Q: Which surface does the binder cover? The target is a virulence-associated protein D region from Peptoniphilus, and the design is an 82-residue minibinder.

Target sequence: MYAIVLDLNFEILKNHFEDPHKIAFDEISHELNKFAFEKTTGNIFIHRLEKDGLKDLYRAINRLSTIPWLKDSIRELRAFKIEDWSNFTSIIKES

Starting binder: RRLEFDVNLPPNVKSWRLIIEKTFEDPNGNTYTRTFEFSGSGDDGISPSEREEVRDLIEEVRKDLPPNLVSLRVTLEHTLLQ

Folding the sequences together gives this model.
């Protein structure tokens, strides 16, 4: 299961957006959803299909590379493969 | 001269690295290169589905040939289980 993580320079984002936290990630989410990457906690997007993970990652990166405001604002973009991803939120909340 | 690659990962691959170098020409005739780098590994080798995903990615790249692309270089490196 492939994941994308982005690190943005919010001082530069202020030049492009009035509310940069929400608007920038909403636009990135819109583009990444086209390739089955869905936003989760933080700056991480998870590929939701059982196949085509590398192909969709390539398509996603290629699409993001054409966005002018992202070019100025991106500090780091990485991808990684997750074998398993467990959710322990309820253990903490209900203990 | 533009498309150079021959890649299928053998079944006993331990690690792989795929480098895709795309060179484009802008309207002024200047060139620029974009590089994608992918990799994977497994202590017990790479699954058949991961090998298929690498092949499918290479096929996607072969189809993604915009008009201003002047060269494409695809390099697949790998190591084998013992």

A: It lies mainly along the target helix running from Gly53 to Ser65, with target Asp52 and Lys81 nearby. This surface mixes hydrophobic, polar and charged side chains, and the binder meets it with a helix and neighboring strands. All structures and outcomes here are computed rather than measured.

Q: What does the binder replacement R34Q do?

A: It is computed to be favorable and becomes the running best. Binder Arg34, on the third strand, hydrogen bonds to target Ser65 but sits near the similarly positive target Lys71. Gln34 only grazes target Asn62 and Ser65, so relief of repulsion may outweigh the lost bond.

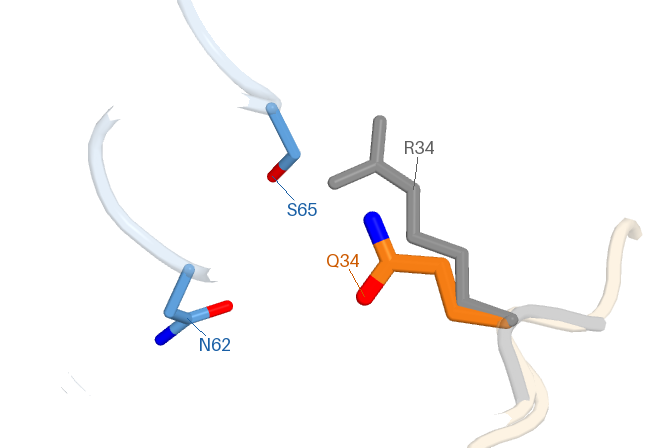
R34Q beside target Asn62 and Ser65, with the old side chain gray, the new one orange and target residues blue. In every panel, a dashed line is a polar contact in that particular model; the discussion ignores those that don't recur across predictions.

Q: With Gln34 in place, what about K22A, Q34E, F36W and E60D?

A: This variant is computed to be strongly unfavorable. Binder Trp36 keeps the contacts of Phe36, but target Tyr58 loses its hydrogen bonds from binder Lys22 and Asp64, along with packing from position 60. Uncovering that tyrosine is a plausible cause, though no single replacement can be blamed.

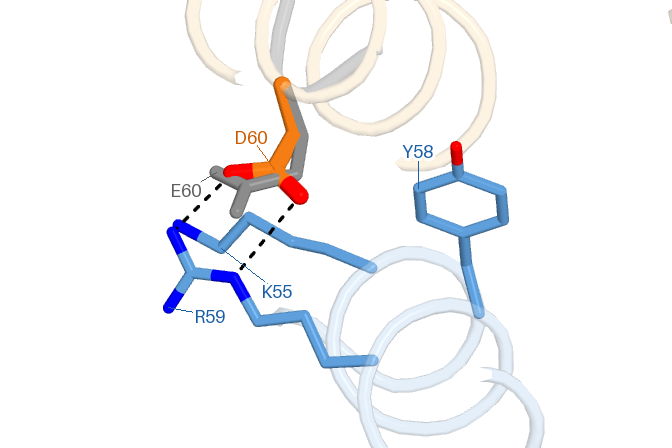
E60D with target Lys55, Tyr58 and Arg59.

Q: And I20L, E53P, D56N and E60D?

A: Together they are computed to be very unfavorable. The new side chains largely preserve the old packing, but binder Asp64, in a loop, lets go of target Tyr58. Proline may also strain the binder helix.

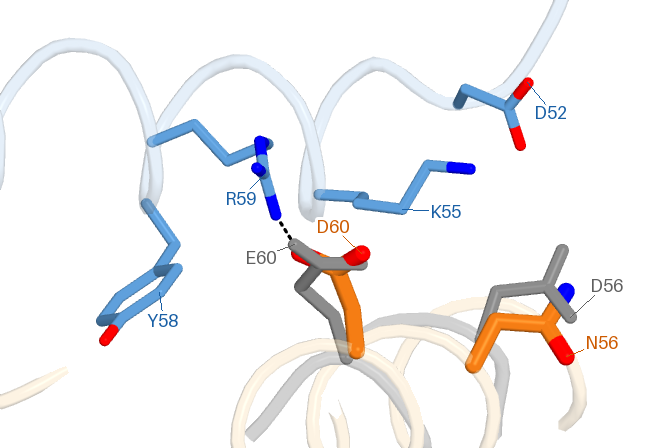
E60D and D56N near target Asp52, Lys55, Tyr58 and Arg59.

Q: How does E53D fare alone?

A: It is computed to be about neutral and is not kept. On the binder helix, Glu53 rests against target Leu54. Asp53 does too, while also touching target Asp52 and hydrogen bonding to the backbone of target Gly53 and Leu54. These additions bring no evident gain.

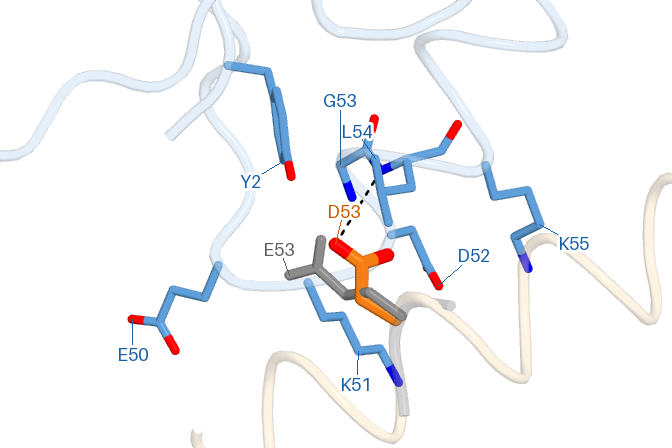
E53D among target Asp52, Gly53, Leu54 and their neighbors.

Q: What happens with I20L, E53H, V54Y and L57Y?

A: The set is computed to be highly unfavorable, and the binder cannot be placed reliably. In the running best, these positions lie against target Leu54 or Tyr58. The tyrosines may be too bulky for that space, but there are no dependable new contacts to confirm it.

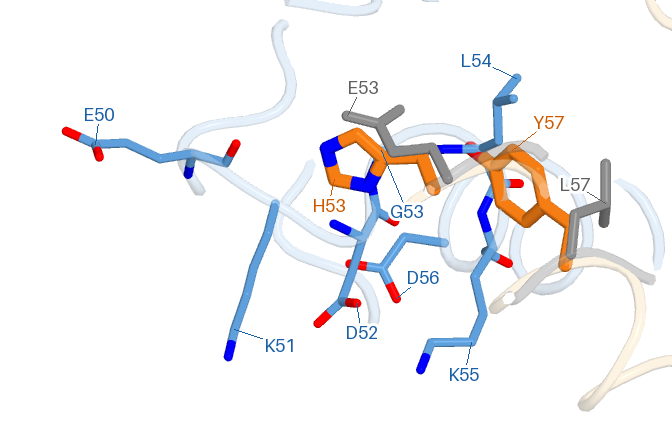
L57Y and E53H laid onto the earlier pose, near target Asp52, Leu54 and Lys55.

Q: What about E60D by itself?

A: That replacement is computed to be unfavorable. From the binder helix, Glu60 lies across target Lys55, Tyr58 and Arg59. The shorter Asp60 keeps the salt bridge to Arg59 but packs only against Lys55, and binder Ile20 and Asp64 also stop packing against Tyr58. Charge alone seems insufficient here.

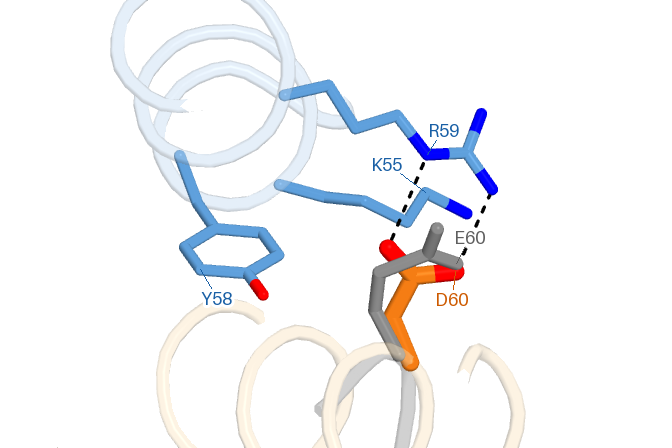
E60D beside target Lys55, Tyr58 and Arg59.

Q: How do I20W, K22I, Q34L and F36E turn out?

A: They are computed to be strongly unfavorable, leaving no trustworthy pose. Binder Ile20, Lys22 and Phe36 normally reach target Tyr58 from the strands, and Phe36 also covers target Ile61 and Asn62. A carboxylate probably suits that largely nonpolar spot poorly, although the other replacements may contribute.

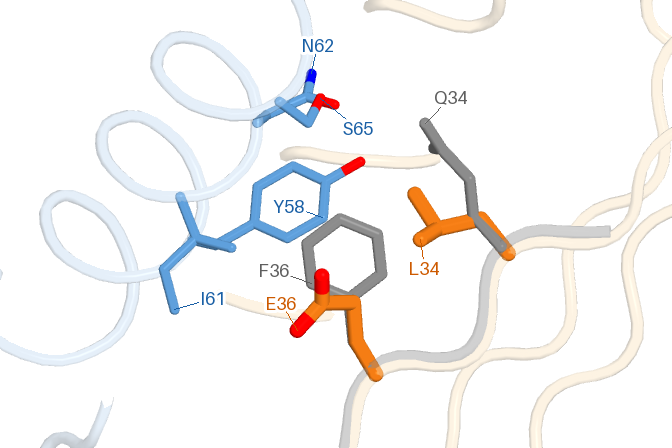
F36E and Q34L laid onto the earlier pose, with target Tyr58, Ile61, Asn62 and Ser65.

Q: And E50K, D56S, L57I and V61K, along the binder helix?

A: This combination is computed to be very unfavorable, and its placement is uncertain. Binder Glu50 pairs with target Lys81, and binder Val61 sits against target Tyr58. Lysines could bring repulsion to the first site and buried charge to the second.

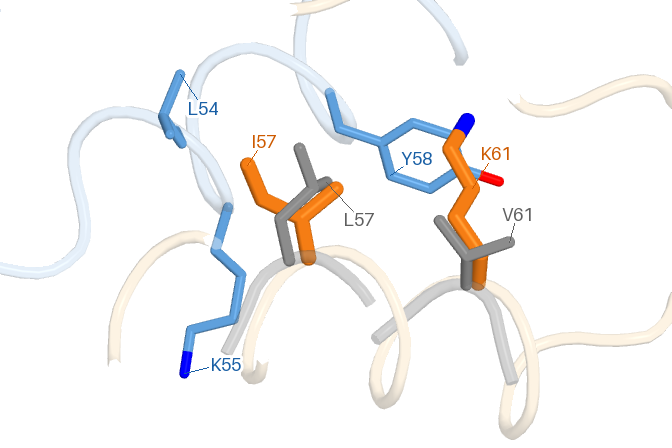
L57I and V61K overlaid on the earlier pose, with target Leu54, Lys55 and Tyr58.

Q: What does F38Y do?

A: It is computed to be strongly unfavorable. Binder Phe38, on the third strand, contacts target Leu57 and Tyr58, whereas Tyr38 contacts target Leu54 and Leu57. Packing is also lost between binder Ile20 and target Tyr58, and between binder Glu60 and target Arg59. The added hydroxyl may fit poorly in these hydrophobic surroundings and shift the interface.

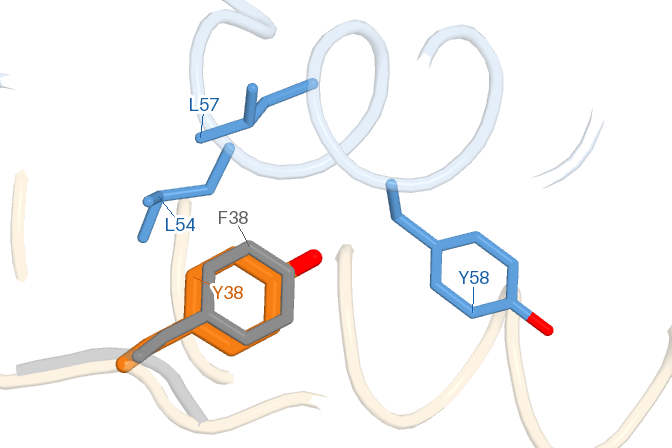
F38Y with target Leu54, Leu57 and Tyr58.

Q: What of K22R, F36W, E60G and D64T?

A: The variant is computed to be highly unfavorable, with no reliable arrangement of the complex. Every replaced residue touches target Tyr58 in the running best, so changing them together probably disrupts the fit around it. Glycine may also loosen the binder helix.

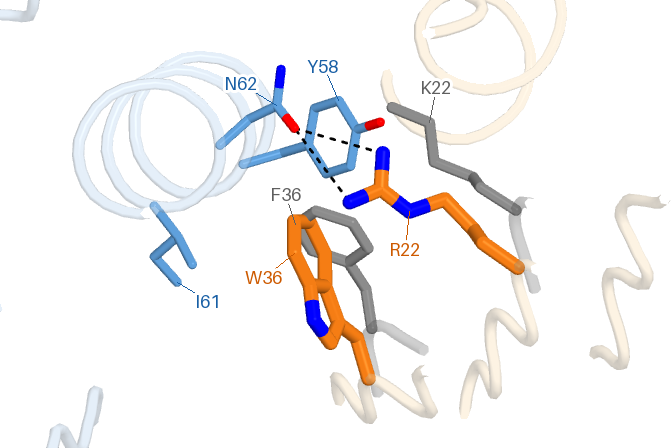
F36W and K22R with target Tyr58, Ile61 and Asn62.

Q: Suppose the replacements are K22I, F36G, E53D and D64P?

A: These are computed to be very unfavorable, and no convincing pose emerges. Since E53D alone changes little, suspicion falls on the others, which remove the ring of binder Phe36 and the side chains that hydrogen bond to target Tyr58.

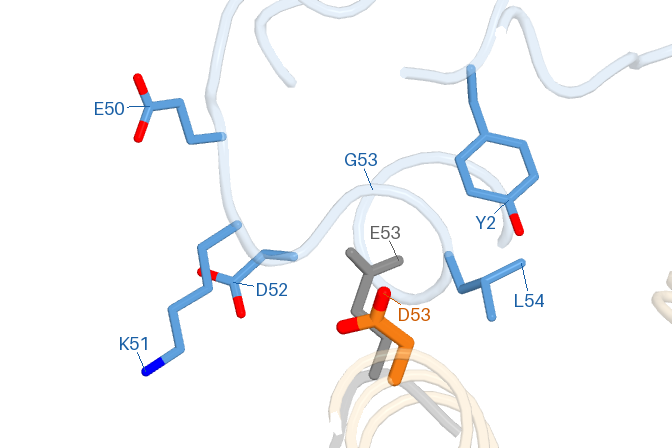
E53D near target Lys51, Asp52, Gly53 and Leu54.

Q: How about F36W, F38Y, L57V and E60R?

A: That set is computed to be strongly unfavorable, and its contacts cannot be read with confidence. F38Y is already costly alone. In addition, binder Val57 may cover target Leu54 and Tyr58 less well than leucine, and binder Arg60 may repel target Arg59, the glutamate's former partner.

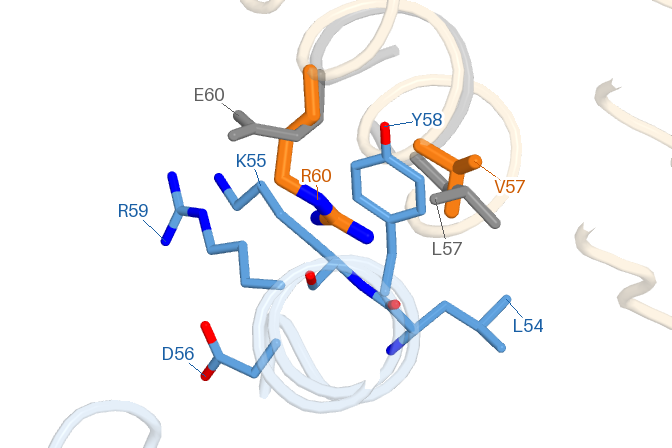
E60R and L57V laid onto the earlier pose, with target Leu54, Lys55, Tyr58 and Arg59.

Q: What happens with E60Y?

A: It is computed to be roughly neutral, so Glu60 stays. Binder Tyr60 still spans target Lys55, Tyr58 and Arg59, without the salt bridge. Binder Asp64 loses its contacts, while binder Gln34 gains a hydrogen bond to target Ser65. Set beside E60D, this suggests that reach matters more than charge at position 60.

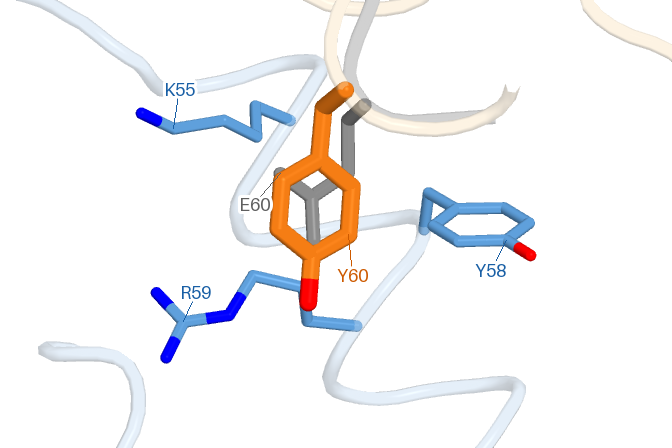
E60Y with target Lys55, Tyr58 and Arg59.

Q: And N30E, E53D, D56A and L72V?

A: This variant is computed to be favorable, and all four replacements join Gln34 in the running best. Binder Ala56 removes a negative charge near target Asp52 and just brushes it and Lys55. Binder Asp53 stays against target Leu54 and hydrogen bonds to the Asp52 backbone, though it brings its own negative charge close. Binder positions 30 and 72 make no lasting target contact, and Phe36 slips off target Asn62. The rearrangement around Asp52 may explain the gain, but the credit cannot be assigned.

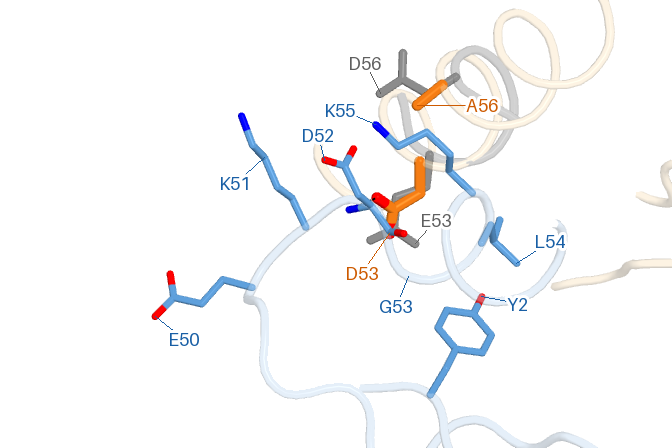
E53D and D56A near target Asp52, Gly53, Leu54 and Lys55.

Q: From there, what do F36I, D53H, E60S and D64F do?

A: They are computed to be unfavorable, and the binder adopts a different pose. Its Ile36 now meets target Ile12, Leu13, His16 and Trp69, its His53 meets target Glu27 and His30, and its Ser60 and Phe64 lie by target Phe17. These contacts apparently do not make up for those left behind.

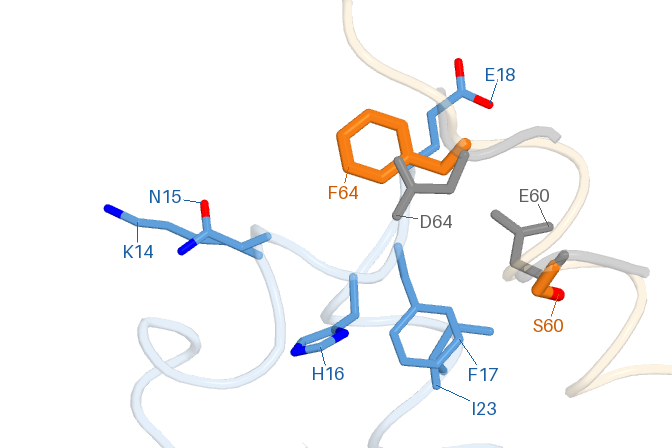
D64F and E60S with the old binder laid onto the new pose, near target Asn15, His16, Phe17 and Glu18.

Q: What about W16V?

A: The replacement is computed to be unfavorable. Binder Trp16 extends from the second strand to target Leu54, whereas Val16 has no consistent contact. Valine is probably too short to bridge the gap.

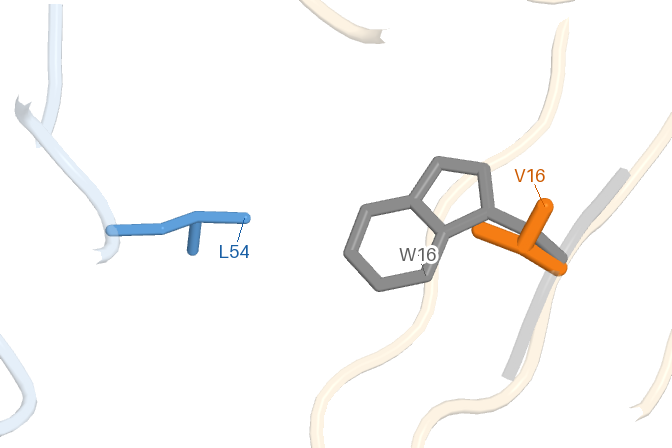
W16V with target Leu54.

Q: How does E50F fare?

A: It is computed to be unfavorable. Binder Phe50 gives up the salt bridge to target Lys81 and settles against target Leu54, which binder Trp16 no longer covers. Although binder Phe36 regains target Asn62, the change seems to sacrifice a charge pair merely to exchange one hydrophobic contact for another.

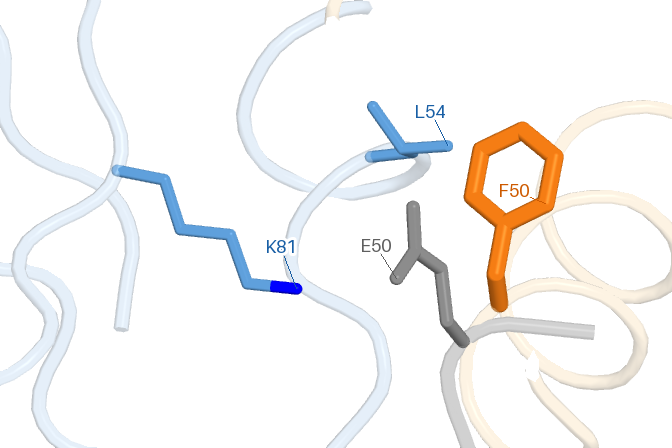
E50F with target Leu54 and Lys81.

Q: And F36V, V54W, V61L and D64W?

A: Together these are computed to be unfavorable. Binder Val36 keeps target Tyr58 but misses target Ile61, and binder Trp64 loses the aspartate's hydrogen bonds to target Tyr58 and Asn62. Binder Ile20 also leaves Tyr58, while the larger Trp54 and Leu61 find no new partners. Thinner coverage of the target helix is the likely cost.

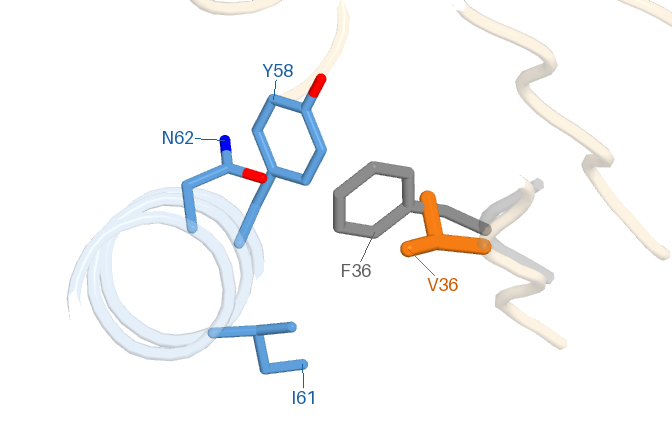
F36V with target Tyr58, Ile61 and Asn62.

Q: Which design is best overall?

A: The one carrying R34Q, N30E, E53D, D56A and L72V. It is computed to be far more favorable than the start, with moderate confidence in its predicted interface.

Final binder: RRLEFDVNLPPNVKSWRLIIEKTFEDPNGETYTQTFEFSGSGDDGISPSEREDVRALIEEVRKDLPPNLVSVRVTLEHTLLQ

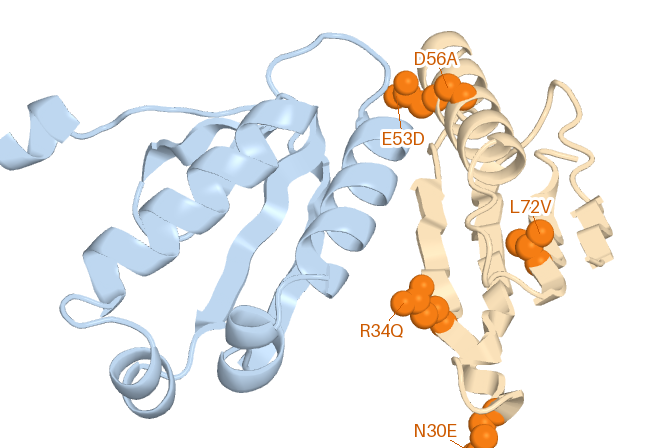
The final complex, with the target pale blue, the binder pale orange and side chains that differ from the start as orange spheres.

Q: So what does this target want from a binder?

A: The predictions favor a close hydrophobic fit around target Leu54 and Tyr58. On the binder, that means aromatic Trp16, Phe36 and Phe38 with aliphatic Ile20, Leu57 and Val61, while Lys22 and Asp64 hydrogen bond to the tyrosine. Single replacements support a large side chain at 16 and a ring without a hydroxyl at 38; evidence for the rest comes from contacts and combined replacements.

Around that core, they favor an acid at binder position 50 for target Lys81, a neutral glutamine over arginine at 34, and a side chain at 60 long enough to span target Lys55, Tyr58 and Arg59. Binder Asp53 and Ala56 are favored as part of a group. The predictions argue against shortening positions 16 or 60, putting polar or charged groups into the hydrophobic patch, and replacing several partners of target Tyr58 at once.